The starting design is a 79-residue minibinder that lays its second and third helices, and the loop between them, against a cold shock domain-containing protein from Rhodococcus rhodochrous.

Target sequence: MTSRGVVRFWRREDGWGAIDCVQTPGGCWVHFSEVEIDGFRALDPGQEVDFEWQKPTGRVEGFAFMATQVRPVRAEHDR

Starting design: EEEEEEEGLTVEELKEKLKEASEELRELIEEAGIDSPSIQIYARLFRRGTGKFTEKRDLRILLKQMRKLLKKVKAMAAQ

The predicted pose of the binder on its target:
């Protein structure tokens, strides 16, 4: 089940950030290890991404949802 | 200091340092009786990343995050 969201922020020093998505109210936490990019695993605020998510027990950095398999939507070749 | 020293480490040496830090984290969690879902999620991500990553940049980021978490857990245990 793939969702589409927009990166709210990215903490480069900490290697994590958050995604805003209507399916994950309050925001979705994303760790750099789940960012599927060739090369440097980082995102930028405002970037559109496709992602999967989970609702773990408890919260991570204040978020009720965590992302997996995060992929940029912006076309590498075509839109 | 240690971050500069780590610039010269091999992938294998970085993984060894991550394994050592993971053991320290596990001991602190058990000793302090910490029952935090977020810390458990980080511990799992670090373990998975240590086995998965083959690039120094990813491993150095993980090690930096692990050390920041150890400092946080040590502070929690001291309270």
């Amino acid at each position: 089940m793939t969702s589409r969201g927009v990166v709210r922020f990215w903490r480069r020093e900490d290697g994590w950030g958050a995604i805003d998505c209507v399916q994950t109210p309050g925001g979705c936490w994303v760790h750099f290890s789940e960012v599927e990019i060739d090369g440097f695993r980082a995102l930028d605020p405002g970037q559109e991404v496709d992602f999967e998510w989970q609702k773990p027990t408890g919260r991570v950095e204040g978020f009720a949802f965590m992302a997996t398999q995060v992929r940029p939507v912006r076309a590498e070749h075509d839109r | 200091e240690e971050e500069e020293e780590e610039e010269g480490l091999t992938v294998e040496e970085l993984k060894e340092k991550l394994k050592e830090a993971s053991e320290e984290l596990r001991e602190l969690i058990e000793e302090a009786g910490i029952d935090s879902p977020s810390i458990q999620i980080y511990a799992r991500l670090f373990r998975r990343g240590t086995g998965k990553f083959t690039e120094k940049r990813d491993l150095r980021i993980l090690l930096k995050q692990m050390r920041k978490l150890l400092k946080k857990v040590k502070a929690m245990a001291a309270q």

Binder helix 2 runs from target Gly58 and Val60, past Trp29 and His31, to Glu34. The loop and helix 3 gather around target Phe32 and Arg41, and helix 3 continues toward target Asp14. All structures and outcomes here are computed, not measured. Each round alters the parent, meaning the best design so far.

## Round 1: Leu45Val/Phe53Val/Ile61Val/Leu62Phe

Binder Leu45 lies against target Trp29 and His31, Phe53 against target Phe32, Ser33 and Arg41, and Ile61 and Leu62 against target Phe32. With these substitutions in place, the binder is predicted to roughly match the parent, which stays. Val53 keeps only target Ser33, while Phe62 spreads across target His31, Phe32 and Ser33, so losses and gains may cancel.

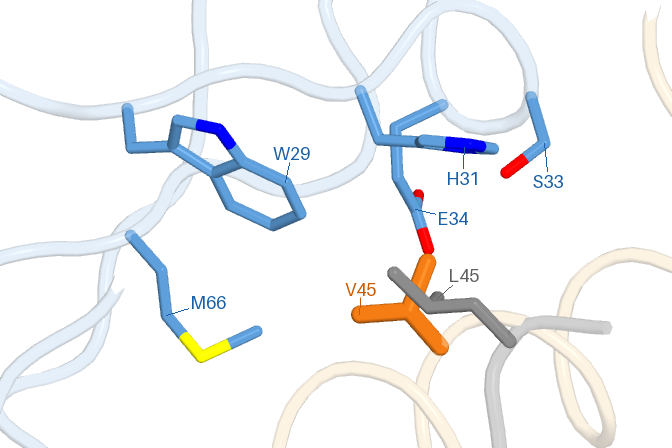
Leu45Val beside target Trp29 and His31, with the old side chain gray, the new one orange and target residues blue. These views use one predicted model apiece and draw its polar contacts as dashes; the discussion ignores those that don't recur across predictions.

## Round 2: Phe53Tyr

This adds a hydroxyl to the loop ring that touches target Phe32, Ser33 and Arg41. The binder with Phe53Tyr is expected to underperform the parent. The tyrosine hydrogen-bonds to the backbone of target Ser33 but leaves Phe32, suggesting that added polarity is a poor bargain here.

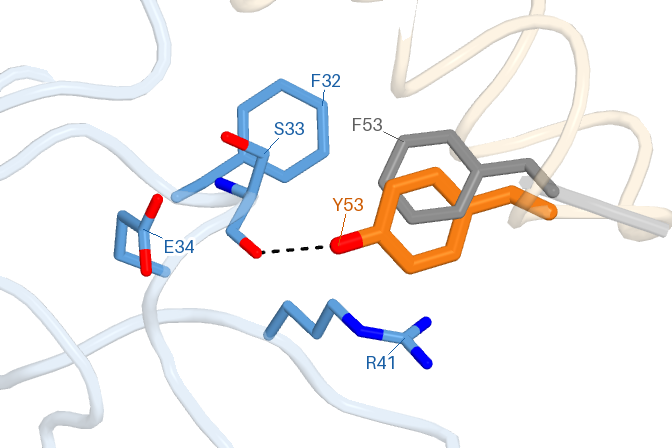
Phe53Tyr beside target Phe32, Ser33 and Arg41.

## Round 3: Tyr42Ala

On helix 2, Tyr42 rests against target Trp29 and hydrogen-bonds to target Glu61. For Tyr42Ala, the predicted call is greatly reduced binding. The binder can no longer be placed reliably, which suggests that the tyrosine anchors this helix.

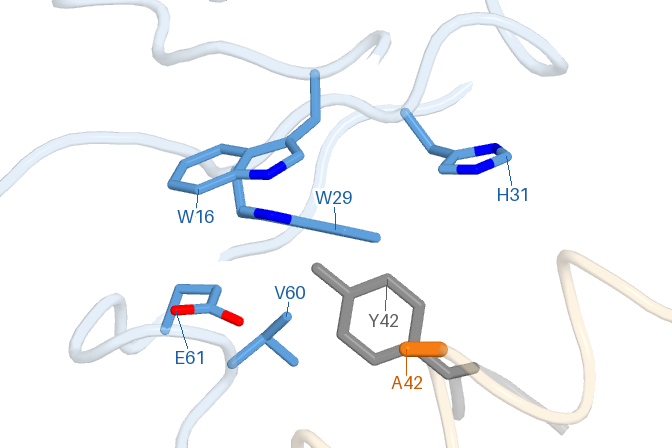
Tyr42Ala with target Trp29, Val60 and Glu61.

## Round 4: Phe53Leu

The loop ring beside target Phe32, Ser33 and Arg41 becomes a smaller hydrophobic side chain. In this binder, Phe53Leu boosts predicted binding, and the variant becomes the parent. Leu53 touches only target Arg41, but binder Lys52 gains a salt bridge to target Glu34 and binder Leu45 reaches target Met66. Leucine may let the neighbouring helix settle while keeping the loop nonpolar.

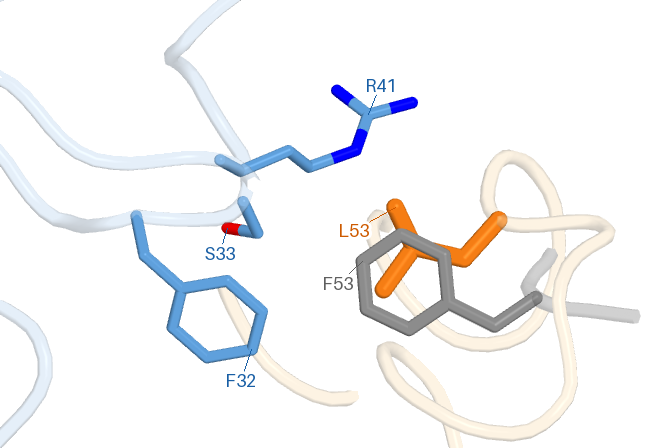
Phe53Leu beside target Phe32, Ser33 and Arg41.

## Round 5: Leu45Ser

Leu45, on helix 2, now contacts target Trp29, His31, Glu34 and Met66. With Leu45Ser in place, the modelled binder appears to match the parent, which is retained. Serine still meets target Trp29 and His31, and binder Ile41, Tyr42 and Phe46 pick up contacts that may offset the lost bulk.

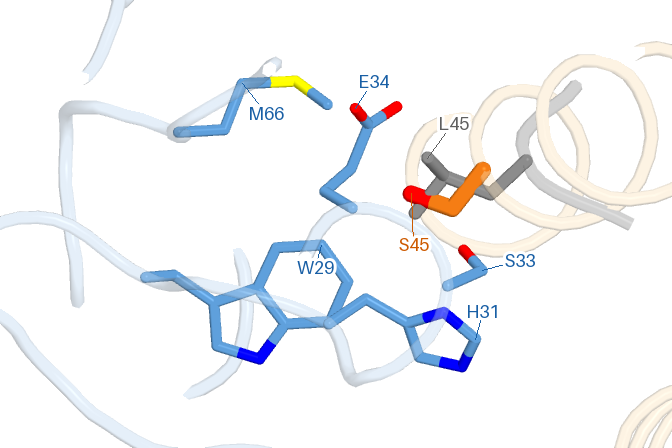
Leu45Ser with target Trp29, His31, Glu34 and Met66.

## Round 6: Leu53Gln

A polar amide replaces the loop leucine that leans on target Arg41. The binder with Leu53Gln is predicted to fall far short of the parent. Glutamine only grazes that arginine, and binder Lys52 loses its hydrogen bond to the backbone of target Ser33. As with tyrosine, polarity seems unwelcome here.

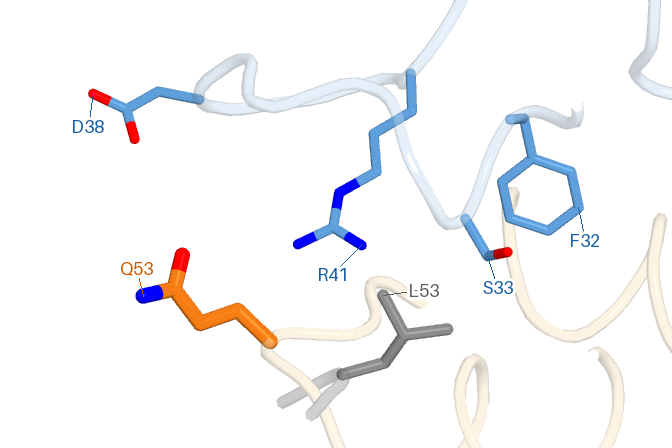
Leu53Gln beside target Phe32, Ser33 and Arg41.

## Round 7: Gln65Leu

On helix 3, Gln65 hydrogen-bonds to target His31 and the backbone of target Asp14. For Gln65Leu, the prediction is essentially unchanged binding, and the parent stays. Leucine lies against target Asp14 and Phe32, so nonpolar contact may compensate for the hydrogen bonds.

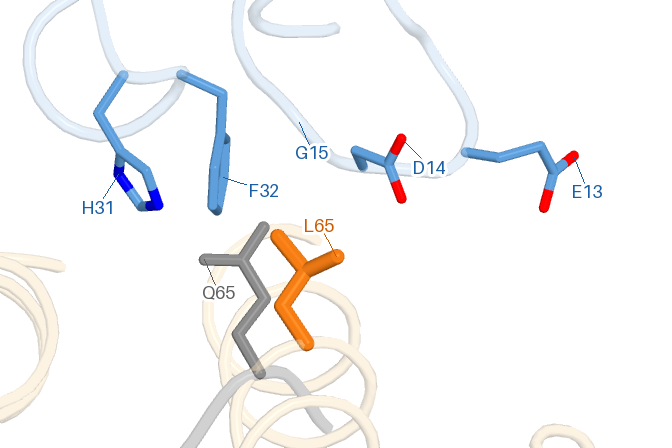
Gln65Leu with target Asp14, His31 and Phe32.

## Round 8: Arg57Met

Arg57, early in helix 3, rests against target Phe40. In this binder, Arg57Met reduces computed binding. Methionine keeps that contact, but binder Leu45 leaves target Met66 and binder Arg48 fits less closely against target Glu34. These shifts, or the loss of a positive charge beside an aromatic ring, may be responsible.

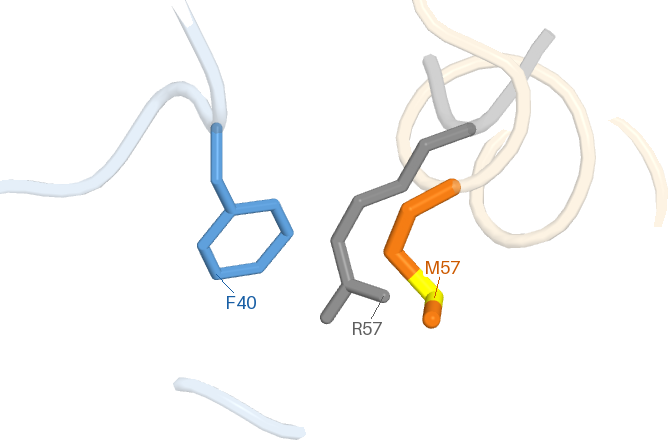
Arg57Met beside target Phe40.

## Round 9: Leu45Val

This shortens the helix 2 leucine touching target Trp29, His31, Glu34 and Met66. With Leu45Val in place, the binder is predicted to outbind the parent, and replaces it. Valine keeps target Trp29 and His31, while binder Lys52 gains a salt bridge to target Glu36. Since serine is merely tolerated, a side chain both compact and hydrophobic may fit best. The other substitutions in round 1 may have masked this benefit.

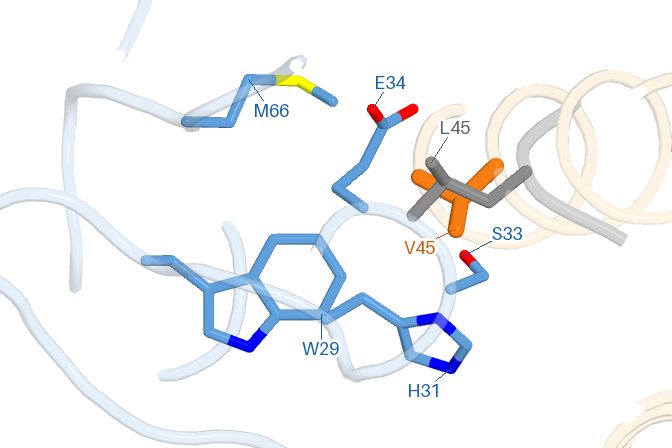
Leu45Val with target Trp29, His31, Glu34 and Met66.

## Round 10: Tyr42Trp/Phe46Asp/Arg48Lys/Asp58Asn

Binder Tyr42 contacts target Trp29, Val60 and Glu61, and Phe46 brushes target His31. Binder Arg48 and Asp58 form salt bridges with target Glu34 and Arg41, respectively. The binder with these substitutions is expected to underperform the parent badly. Trp42 lacks the hydrogen bond to target Glu61, Asp46 finds no stable partner, and binder Lys52 loses its salt bridges. Lys48 and Asn58 stay engaged, but the blame cannot be assigned to one change.

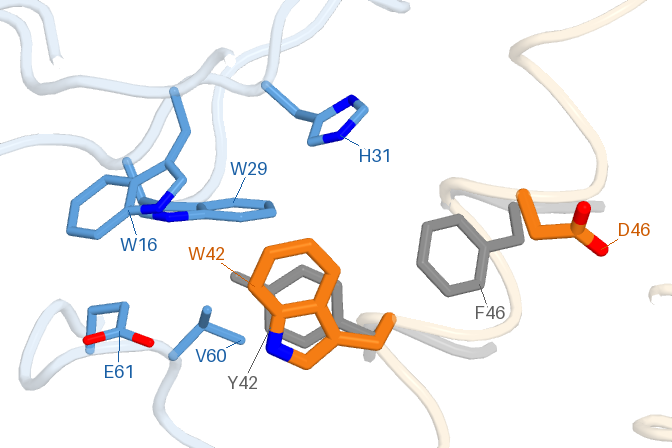
Tyr42Trp/Phe46Asp with target Trp29, His31 and Glu61.

## Round 11: Val45Gln/Phe46Thr/Gly49His/Lys52Asn

Along helix 2, Val45 touches target Trp29 and His31, Phe46 and Gly49 skim target His31 and Ser33, and Lys52 pairs with target Glu34 and Glu36. The predicted call for this set is much weaker binding. No dependable arrangement emerges, perhaps because the changes crowd the helix face while removing a useful charge.

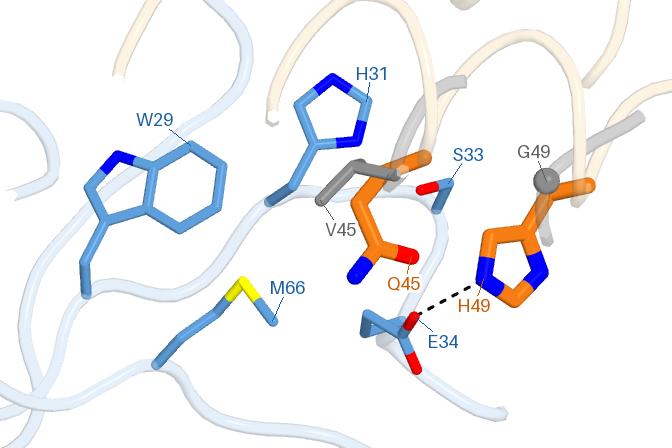
Val45Gln/Gly49His with target Trp29, His31 and Ser33.

## Round 12: Ser38Asp

Near the start of helix 2, Ser38 makes only glancing contact with target Arg59 and Val60. In this binder, Ser38Asp does not appreciably alter predicted binding, and the parent stays. Aspartate remains just as peripheral, which probably explains the indifference.

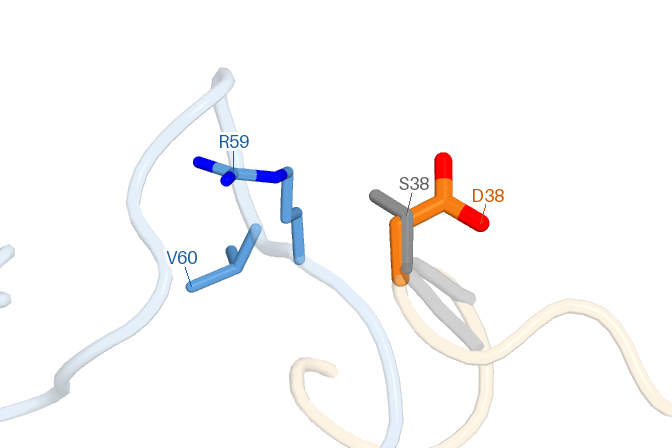
Ser38Asp beside target Arg59 and Val60.

## Round 13: Asp58Asn

This neutralizes the helix 3 aspartate paired with target Arg41. With Asp58Asn in place, the binder is computed to match the parent, so the substitution is not kept. Asparagine touches target Phe32 and hydrogen-bonds to the backbones of target Gly39 and Arg41, apparently a fair exchange for the salt bridge.

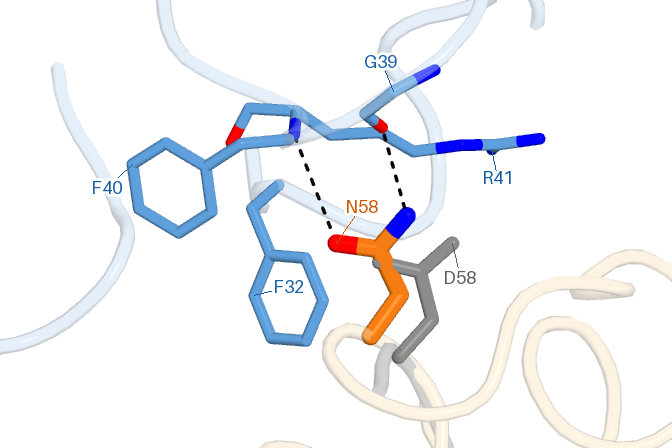
Asp58Asn with target Phe32, Gly39 and Arg41.

## Round 14: Ile61Ser

Ile61, on helix 3, sits against target Phe32. The binder with Ile61Ser is predicted to be about level with the parent, which stands. Serine still reaches the ring, so the bulk of isoleucine seems to add little.

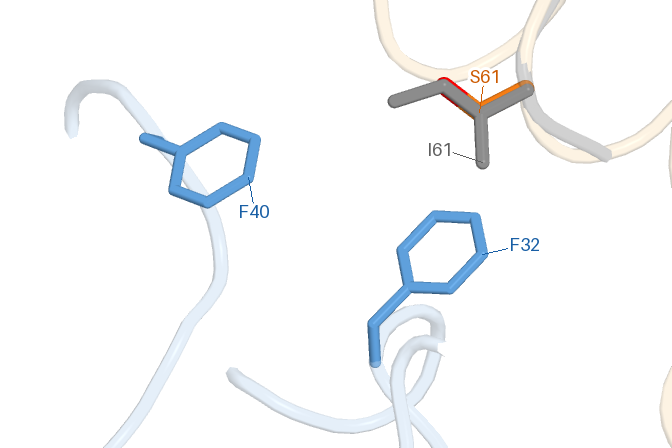
Ile61Ser beside target Phe32 and Phe40.

## Round 15: Ser38Asp/Tyr42Thr/Leu53Arg/Leu62Met

In this parent, Ser38 skims target Arg59 and Val60, and Tyr42 engages target Trp29, Val60 and Glu61. Leu53 meets target Phe32, Ser33 and Arg41, and Leu62 also touches target Phe32. For the combination, the prediction is sharply reduced binding. Asp38 and Met62 gain contacts, but Thr42 loses target Trp29 and Glu61, and Arg53 scarcely reaches the like-charged target Arg41. Earlier single substitutions make positions 42 and 53 the likely culprits.

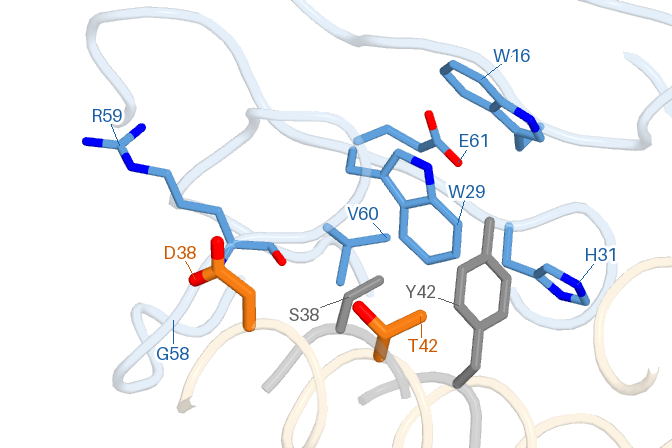
Ser38Asp/Tyr42Thr with target Trp29, Arg59, Val60 and Glu61.

## Round 16: Ser38Gly/Leu53Gln/Leu62Ser/Gln65Leu

Binder Ser38 lies at the edge of target Arg59 and Val60, while Leu53, Leu62 and Gln65 all contact target Phe32. In this binder, the substitutions greatly reduce expected binding. The placement is too uncertain to read contacts from. Leu53Gln is very damaging alone in round 6, and may be so again.

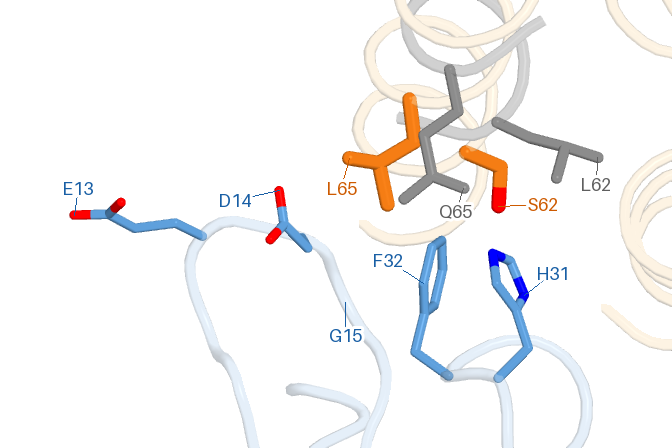
Leu62Ser/Gln65Leu with target Asp14, His31 and Phe32.

## Round 17: Ile41Trp/Phe46Leu/Lys52Tyr/Asp58Tyr

Binder Ile41 nestles among target Pro56, Val60 and Met66, and Phe46 brushes target His31. Lys52 pairs with target Glu34 and Glu36, and Asp58 with target Arg41. With these substitutions in place, the modelled binder appears far weaker than the parent. It finds no convincing position, plausibly because large rings displace both a snug aliphatic group and complementary charges.

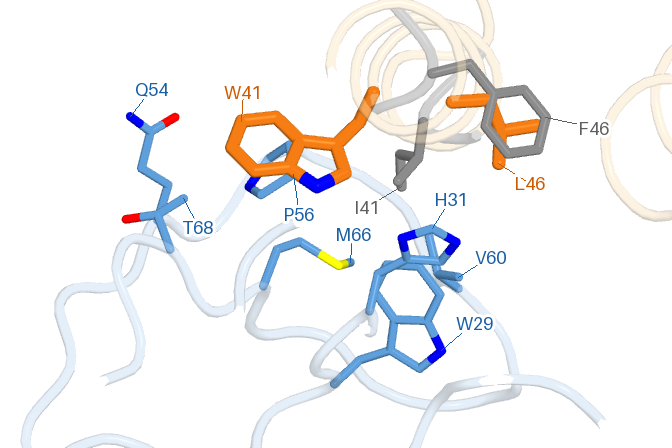
Ile41Trp/Phe46Leu with target His31, Pro56, Val60 and Met66.

## Round 18: Pro37Ser/Ser38Asp/Asp58Asn/Ile61His

On helix 2, Pro37 touches target Gly58, and Ser38 skims target Arg59 and Val60. On helix 3, Asp58 pairs with target Arg41, and Ile61 meets target Phe32. The binder with these substitutions is predicted to outbind the parent, and takes its place.

Ser37 and Asp38 hydrogen-bond to the backbones of target Arg59 and Glu61, respectively, although Asp38 sits near that glutamate's like charge. Asn58 bonds to the backbones of target Gly39 and Arg41, and His61 spans target Phe32 and Phe40. Ser38Asp and Asp58Asn are each neutral alone, so the gain may come from the other substitutions or from the combination.

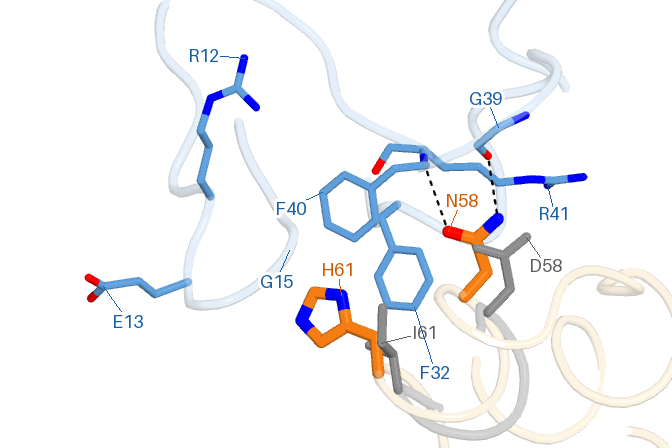
Asp58Asn/Ile61His with target Phe32, Gly39, Phe40 and Arg41.

## Round 19: Tyr42Lys

Binder Tyr42 lies against target Trp29, Val60 and Glu61, hydrogen-bonding to the last. For Tyr42Lys, the predicted call is a large loss of binding, and the parent stays. No reliable complex results. Lysine could in principle pair with the glutamate, but charge seems unable to replace the ring and its hydroxyl.

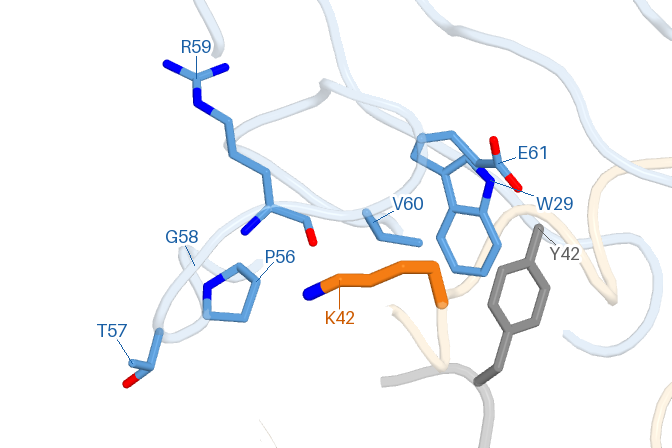
Tyr42Lys laid onto the parent's pose, with target Trp29, Val60 and Glu61.

## The final design

The best design comes from round 18. It carries Pro37Ser/Ser38Asp/Leu45Val/Phe53Leu/Asp58Asn/Ile61His and is predicted to bind far better than the start, with a confidently modelled interface.

Final sequence: EEEEEEEGLTVEELKEKLKEASEELRELIEEAGIDSSDIQIYARVFRRGTGKLTEKRNLRHLLKQMRKLLKKVKAMAAQ

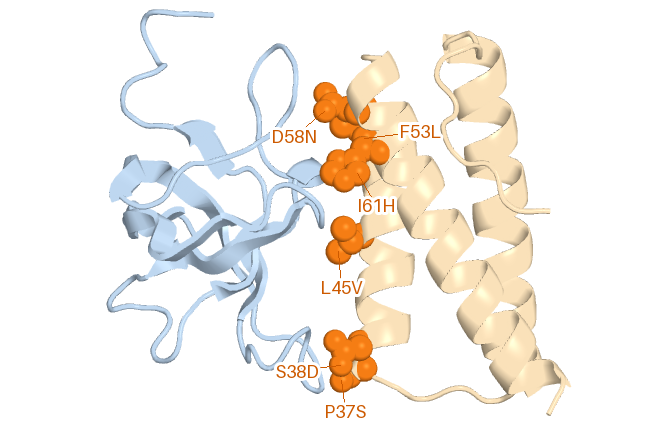
The final complex, with the target pale blue, the binder pale orange and side chains that differ from the start as orange spheres.

The predictions favor tyrosine at binder position 42, covering target Trp29 and Val60 while hydrogen-bonding to Glu61. They also favor modest hydrophobic side chains: valine at 45 against target Trp29 and His31, and leucine at 53 beside target Phe32 and Arg41. Arginine is preferred to methionine at 57, next to target Phe40. Binder Ile41 fills a nonpolar patch, and Arg48 and Lys52 complement the target's acidic Glu34 and Glu36, though none of these is varied alone.

Polar side chains that reach the target backbone from binder positions 37, 38 and 58 are favored as a group with histidine at 61, while 65 accepts glutamine or leucine. The predictions argue against replacing Tyr42, putting a polar side chain at 53, or combining added bulk on the contact face of helix 2 with the loss of Lys52.